# Side-chain substitutions in a minibinder for an ArnR1-like domain

The target is an archaeal ArnR1-like winged helix-turn-helix domain-containing protein.

Target sequence: MTNFAEKYLKDTLKAIYSFGSNLITVRRIRTYLRIKGSDRSKISLISRSLKLLERDGFLKRNGSRNPMSYKIVFLKEELTIPEIVFCIMKEKKISR

Starting binder sequence: QTALDLVKEMAATKDPAKARELIRKLIEAMPKASKFYQKVIVPLFAAGLNDKGLQAVKRANRDFLLEQVDKNAKNIDPEIARLFKQVINEPNQ

Backbone model:
Amino acid sequence: MTNFAEKYLKDTLKAIYSFGSNLITVRRIRTYLRIKGSDRSKISLISRSLKLLERDGFLKRNGSRNPMSYKIVFLKEELTIPEIVFCIMKEKKISR
Amino acid sequence: QTALDLVKEMAATKDPAKARELIRKLIEAMPKASKFYQKVIVPLFAAGLNDKGLQAVKRANRDFLLEQVDKNAKNIDPEIARLFKQVINEPNQ
Repeated sequence: MTNFAEKYLKDTLKAIYSFGSNLITVRRIRTYLRIKGSDRSKISLISRSLKLLERDGFLKRNGSRNPMSYKIVFLKEELTIPEIVFCIMKEKKISR
Repeated sequence: QTALDLVKEMAATKDPAKARELIRKLIEAMPKASKFYQKVIVPLFAAGLNDKGLQAVKRANRDFLLEQVDKNAKNIDPEIARLFKQVINEPNQ
């Protein structure tokens, strides 16, 4: 996992933890991070972060494809951002 | 006390005797944790147990820790129990 990938995972989680609602989309995260809709590389990193979170069970897709949306499947007060990042970065093999 | 709280306390302690007891309690608490939390706890357990300060606890207590996993294995997801054993058996790095 590259330093950019870890950075965007952390930033994506910061956005998720700031939301009052359970609706998670690339657009909501991009807006929170002040990333322009034309910045395809940064948007791709956000999308990858959401896919990692979904792959490891922290998010579940709502079935929407355009836009793709997710919901949180854990209690935010039980897990911290560093703990989630650590789980994704250190134990990908366990998840597979 | 939940398995999630126990693994966090294990990772934070510097006291070998306390660490050994926390690991025993953690393994006993795993069956009560949801499948999601059992999966999340394994990497946190690995990080804690492989920390420089706790590798000696792992080495000195390996057989005891494996016995605790086996004692509780019937109520832990088999893949998770296998991964706990893998972490316990992993040599020092």

Every structure described here, and every gain, loss or tie in binding, is computed rather than measured.

## Step 1: Y37->H/P43->R/A46->Y

In the binder's third helix, Y37 hydrogen-bonds to target E78 and touches L79, P43 rests against target C87, and A46 has no stable partner. With these substitutions, the target is predicted to find the binder a tighter partner, and the variant becomes the parent sequence.

H37 keeps the bond to E78. R43 contacts target C87 and I94 and forms a salt bridge with E91, while Y46 reaches target K93 and I94. The longer side chains probably help by engaging the target's C-terminal loop, though no substitution can be credited alone.

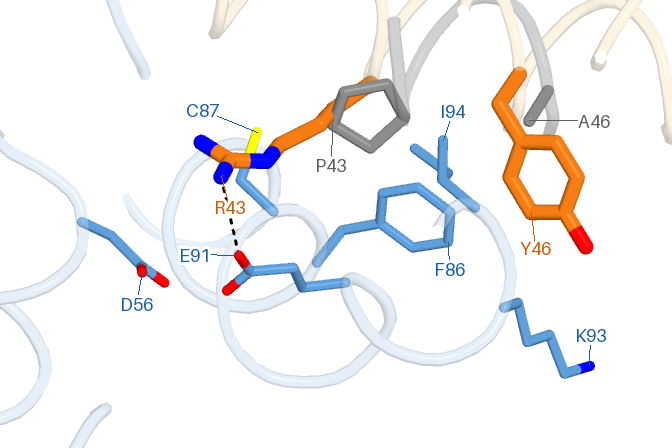
P43->R/A46->Y near target C87, E91, K93 and I94, with old side chains gray, new ones orange and target residues blue. Only one of the repeated predictions is pictured each time, with dashes for its possible hydrogen bonds; the text counts only contacts that most of the models share.

## Step 2: L4->F/L44->A

Binder L4, in the first helix, lies against target E78 and L79, and L44, in the third, against E83 and C87. The predicted binding verdict is much worsened, and the parent sequence stays.

No reliable complex emerges. A ring may crowd position 4, or alanine may leave a cavity at 44.

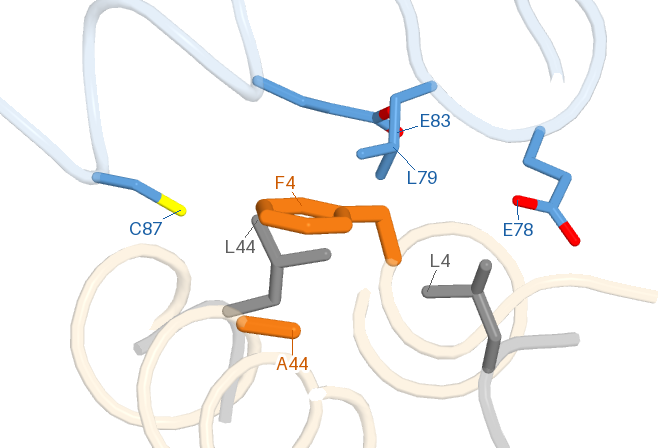
L4->F/L44->A overlaid on the earlier pose, beside target E78, L79, E83 and C87.

## Step 3: F36->S/Y46->F/A47->G

Binder F36, in the third helix, sits among target G57, F58, V73, F74 and L79. Y46 touches target K93 and I94, and A47 meets F86. The variant's affinity is estimated to be far below that of the parent sequence, so it is dropped.

Its placement is uncertain. Serine would leave a hydrophobic patch largely uncovered, and glycine tends to destabilize helices, so either could contribute.

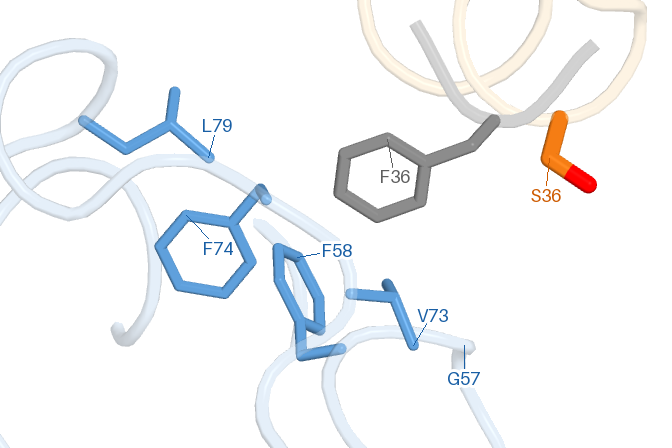
F36->S overlaid on the earlier pose, among target G57, F58, V73, F74 and L79.

## Step 4: L4->Q

Only binder L4, which touches target E78 and L79, changes here. With glutamine present, the binder's hold is expected to loosen greatly, and leucine stays.

The model finds no dependable binding arrangement. Glutamine is similar in size but ends in a polar amide, which suggests that leucine's nonpolar character matters.

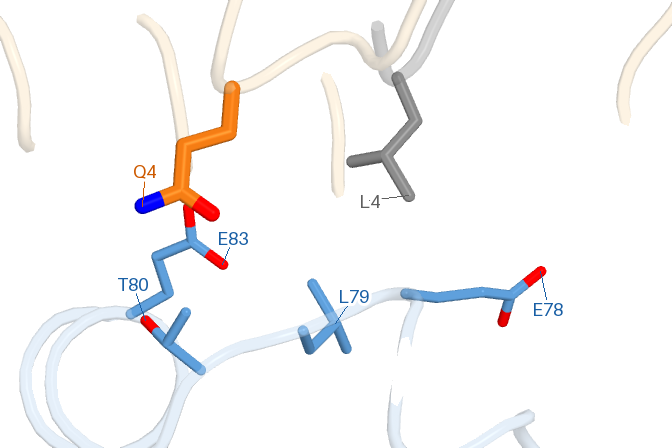
L4->Q overlaid on the earlier pose, near target E78, L79, T80 and E83.

## Step 5: H37->Y/L44->K

Binder H37 hydrogen-bonds to target E78, and L44 lies against target E83 and C87. Together, the substitutions appear in the model to disfavor binding strongly, and neither is kept.

The complex is poorly defined. Because the starting design accommodates Y37, suspicion falls on lysine, whose charge may be costly to bury even near an acidic residue.

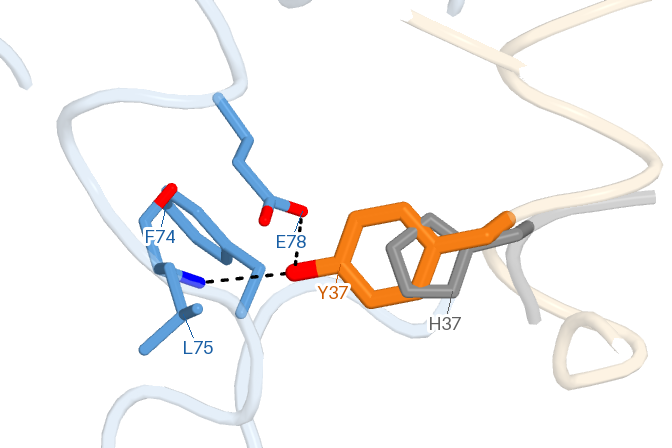
H37->Y near target F74, L75 and E78.

## Step 6: L4->R/V40->L/L83->Y

Binder L4 contacts target E78 and L79, V40 in the third helix contacts F58 and L79, and L83 in the fifth contacts I94. The target is predicted to find this variant a far looser partner, and it is set aside.

No convincing docking results. Arginine may fail where glutamine did, although enlarging the other side chains could also cause crowding.

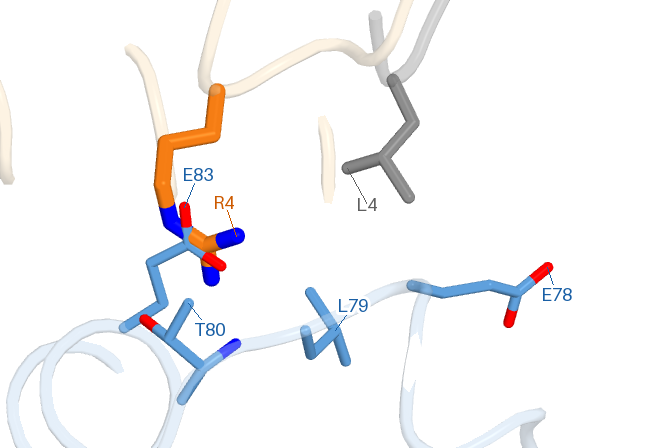
L4->R overlaid on the earlier pose, near target E78, L79, T80 and E83.

## Step 7: Y46->F/L83->N

Binder Y46 touches target K93 and I94, and binder L83 also touches I94. The computed binding verdict is worsened, leaving the parent sequence unchanged.

F46 meets target K90 and I94, and N83 stays beside I94. Binder R43 gains packing with target E91 and V87 with I94, but R43 leaves I94 and L4 leaves E78. The cost may lie in the lost hydroxyl or in placing an amide against isoleucine.

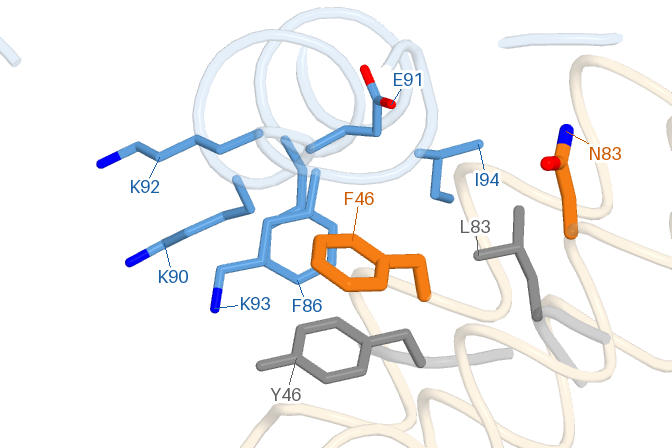
Y46->F/L83->N beside target F86, K90, K93 and I94.

## Step 8: F36->H/R43->V

Binder F36 covers the hydrophobic patch around target F58 and F74. R43 touches target C87 and I94 and pairs with E91. Estimated affinity is far lower than that of the parent sequence, which is retained.

The binder has no trustworthy placement. Histidine is more polar than phenylalanine and valine cannot form a salt bridge, so both changes may hurt.

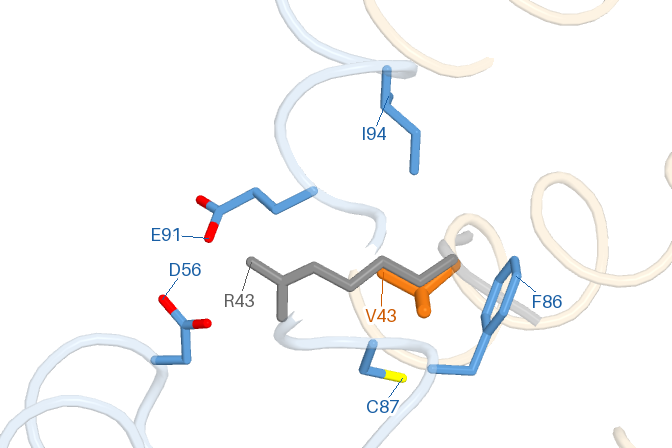
R43->V overlaid on the earlier pose, near target D56, C87, E91 and I94.

## Step 9: L44->Y/Y46->V

Binder L44 rests on target E83 and C87, and Y46 on K93 and I94. With both replaced, the modelled hold loosens sharply, and the variant is discarded.

The binding geometry is unresolved. Tyrosine may be too bulky against the target helix, and valine too short to reach the loop.

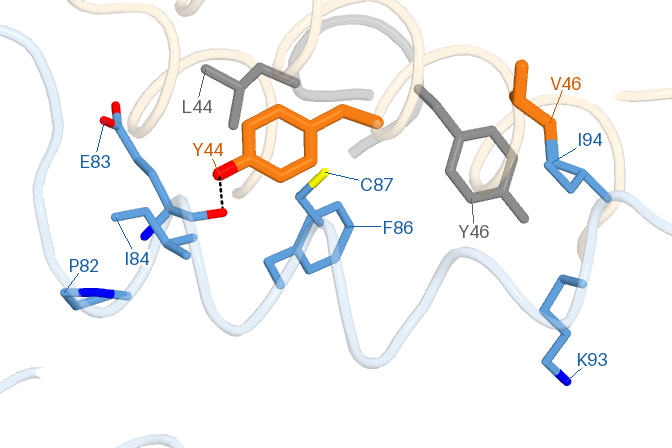
L44->Y/Y46->V near target E83, F86, C87, K93 and I94.

## Step 10: L4->S/R82->Q

Binder L4 contacts target E78 and L79, while R82, in the fifth helix, only grazes target R96. The pair appears, by prediction, to disfavor binding heavily and is not adopted.

No credible complex forms in the model. Given R82's marginal contact and the result with glutamine at position 4, losing leucine is the likelier cause.

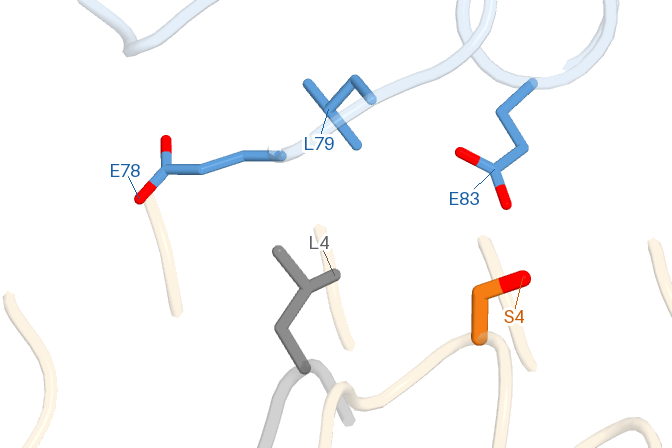
L4->S overlaid on the earlier pose, near target E78, L79 and E83.

## Step 11: F36->T

Binder F36 contacts target G57, F58, V73, F74 and L79. With threonine there, the target is expected to find the binder a looser partner, so phenylalanine stays.

T36 merely brushes V73 and F74, and the binder shifts. Its A3 and L4 backbone now bonds to target E83, L4 trades target E78 and L79 for P82, and K8 loses its bond to the E78 backbone. Threonine is probably too small to cover the patch.

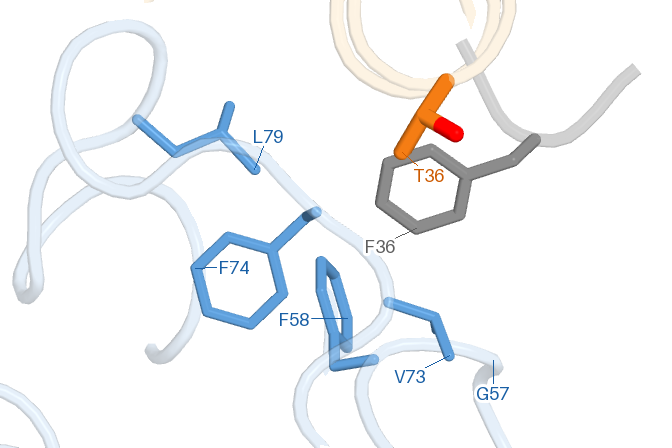
F36->T among target G57, F58, V73, F74 and L79.

## Step 12: F36->R/V40->I/R43->H

Binder F36 and V40 share target F58 and L79, while R43 touches C87 and I94 and pairs with E91. The predicted verdict on binding is much worsened, and the parent sequence stands.

The model cannot settle on a complex. A charge on the hydrophobic patch and a lost salt bridge are both plausible causes, and the effect of I40 cannot be separated from them.

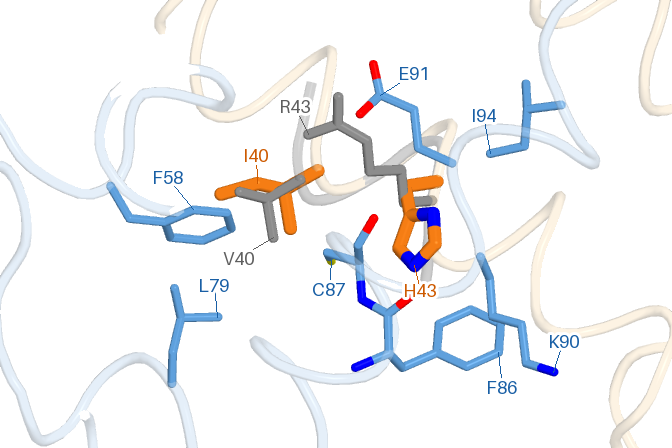
R43->H/V40->I overlaid on the earlier pose, near target F58, L79, C87 and E91.

## Step 13: Y46->H

Binder Y46 lies against K93 and I94 in the target's C-terminal loop. The variant's affinity is estimated to be far higher than that of the parent sequence, which it replaces.

H46 touches target K92 and I94 and hydrogen-bonds to the K92 backbone. The binder shifts: L4 moves from target E78 and L79 to P82, the A3 and L4 backbone bonds to target E83, and K8 releases the E78 backbone. A similar shift accompanied a loss in step 11, so the gain more likely reflects a compact polar ring that both fits the loop and bonds to it.

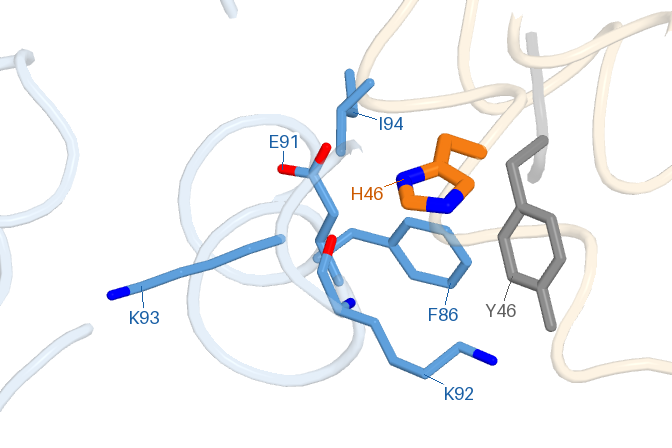
Y46->H beside target E91, K92, K93 and I94.

## Step 14: F36->Y/L44->E

Binder F36 occupies the patch around target F58 and F74, and L44 now contacts target E83, F86 and C87. With these substitutions, the hold is predicted to loosen drastically, and neither is carried forward.

The binder's position is indeterminate. Glutamate may be repelled by target E83, and the added hydroxyl at 36 may also be costly.

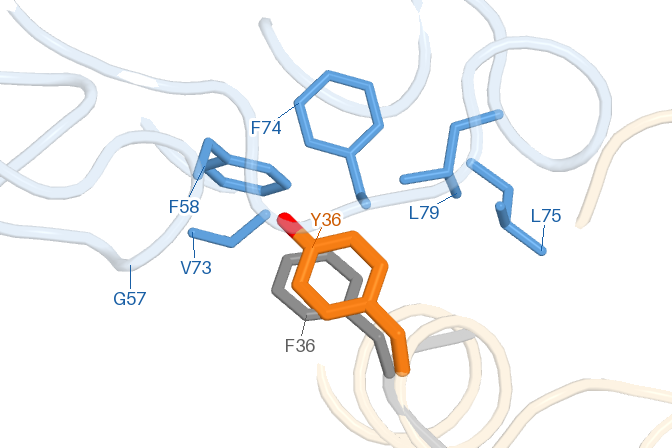
F36->Y overlaid on the earlier pose, among target G57, F58, V73, F74 and L79.

## Step 15: H46->Y/A47->S

Binder H46 touches target K92 and I94 and bonds to the K92 backbone, while A47 meets target F86 and K90. Together, the substitutions appear about binding-neutral in the model, so the parent sequence stays.

Y46 contacts target K92, K93 and I94 and bonds to the K93 backbone. S47 keeps alanine's contacts and adds a bond to the K90 backbone. These bonds may offset the loss of histidine's.

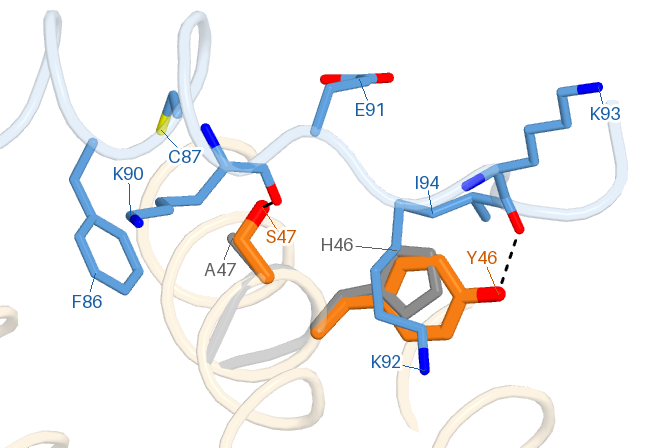
H46->Y/A47->S beside target F86, K90, K92, K93 and I94.

## Step 16: F36->Y/L83->M

Binder F36 contacts target G57, F58, V73, F74 and L79, while binder L83 only skims target I94. The target is predicted to find this variant a much looser partner, and it is dropped.

Y36 keeps its neighbors except L79 and bonds to the backbone of G57 and F58. M83 has no lasting contact. These contacts do not explain so large a loss, though burying a hydroxyl may cost more than its bonds repay.

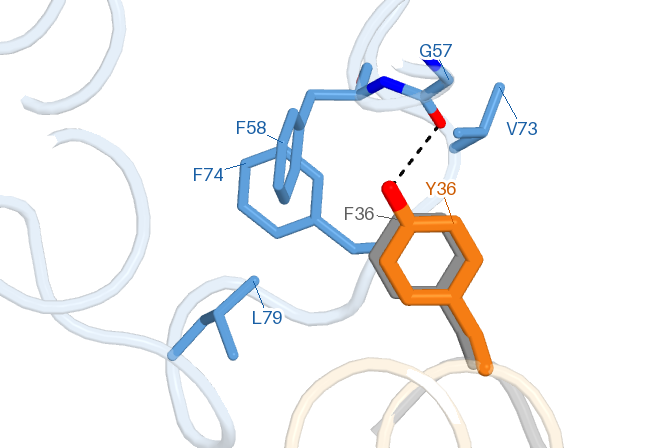
F36->Y among target G57, F58, V73, F74 and L79.

## Step 17: A33->L

Binder A33, in the loop before the third helix, lightly touches target E78. The computed binding verdict is worsened, and alanine stays.

L33 finds no steady partner, and neighboring binder S34 loses its backbone hydrogen bond to E78. The larger side chain probably disturbs the loop.

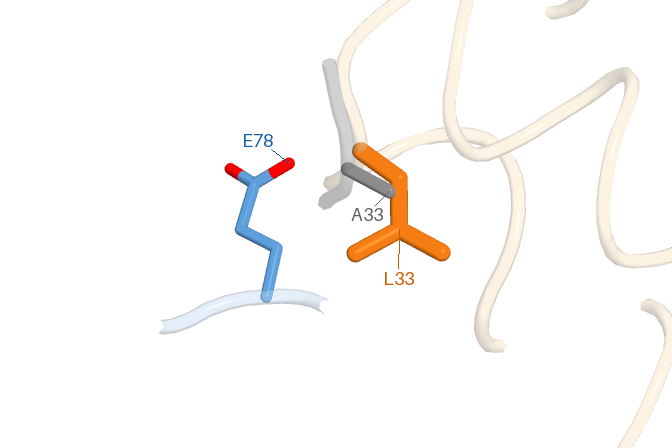
A33->L near target E78.

## Step 18: H37->Y/K39->E

Binder H37 touches target E78 and L79 and bonds to the E78 backbone, while K39, in the same helix, has no stable target contact. Estimated affinity is higher than that of the parent sequence, and both substitutions are kept.

Y37 contacts target E78, L79 and E83 and hydrogen-bonds to E83, although binder F36 leaves target L79 and R43 loses a salt bridge with target D56. Tyrosine's reach may suit the shifted binder. E39 makes no steady contact, but its charge could favor this lysine-rich target, so the credit cannot be assigned.

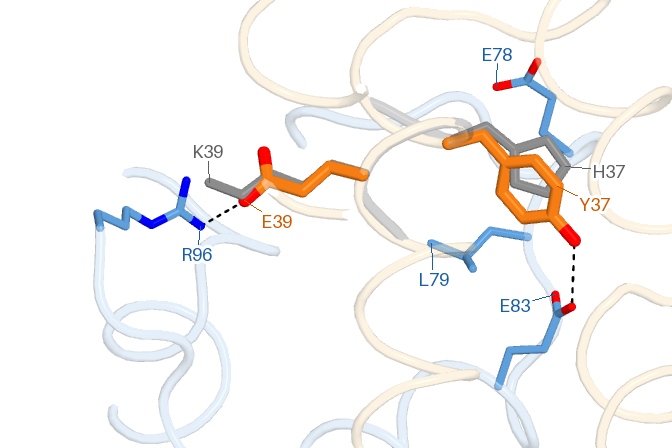
H37->Y/K39->E near target E78, L79, E83 and R96.

## The resulting design

Step 18 gives the best design overall, with a confidently modelled interface and predicted binding far better than the start. Position 37 has returned to tyrosine, so the net change is K39->E/P43->R/A46->H.

Final binder sequence: QTALDLVKEMAATKDPAKARELIRKLIEAMPKASKFYQEVIVRLFHAGLNDKGLQAVKRANRDFLLEQVDKNAKNIDPEIARLFKQVINEPNQ

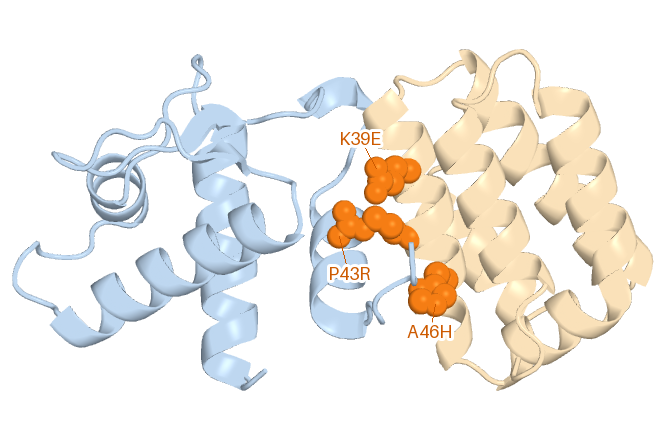
The final complex, with the target pale blue, the binder pale orange and side chains that differ from the start as orange spheres.

## What this target wants

The predictions favor a nonpolar core built on the binder's third helix. F36 covers target G57, F58, V73 and F74, V40 meets target L79, and L44 lies on target E83, F86 and C87. From the first helix, L4 joins them against target P82, E83 and F86. Every variant replacing one of these residues fares worse, although only positions 4 and 36 are tested singly.

Around that core, the predictions favor polar side chains with suitable reach. Binder Y37 bonds to target E83, R43 pairs with target E91, and H46 bonds to the target K92 backbone. Histidine at 46 is the clearest single gain, though tyrosine there does about as well when accompanied by S47. Small residues suit binder position 47, against target F86 and K90, and position 33, where alanine preserves the neighboring S34 bond to target E78.

The changes to avoid, on these predictions, are polar or charged residues at binder positions 4 and 44, marked size changes there, any of the tested replacements for F36, loss of R43, and added bulk at 33.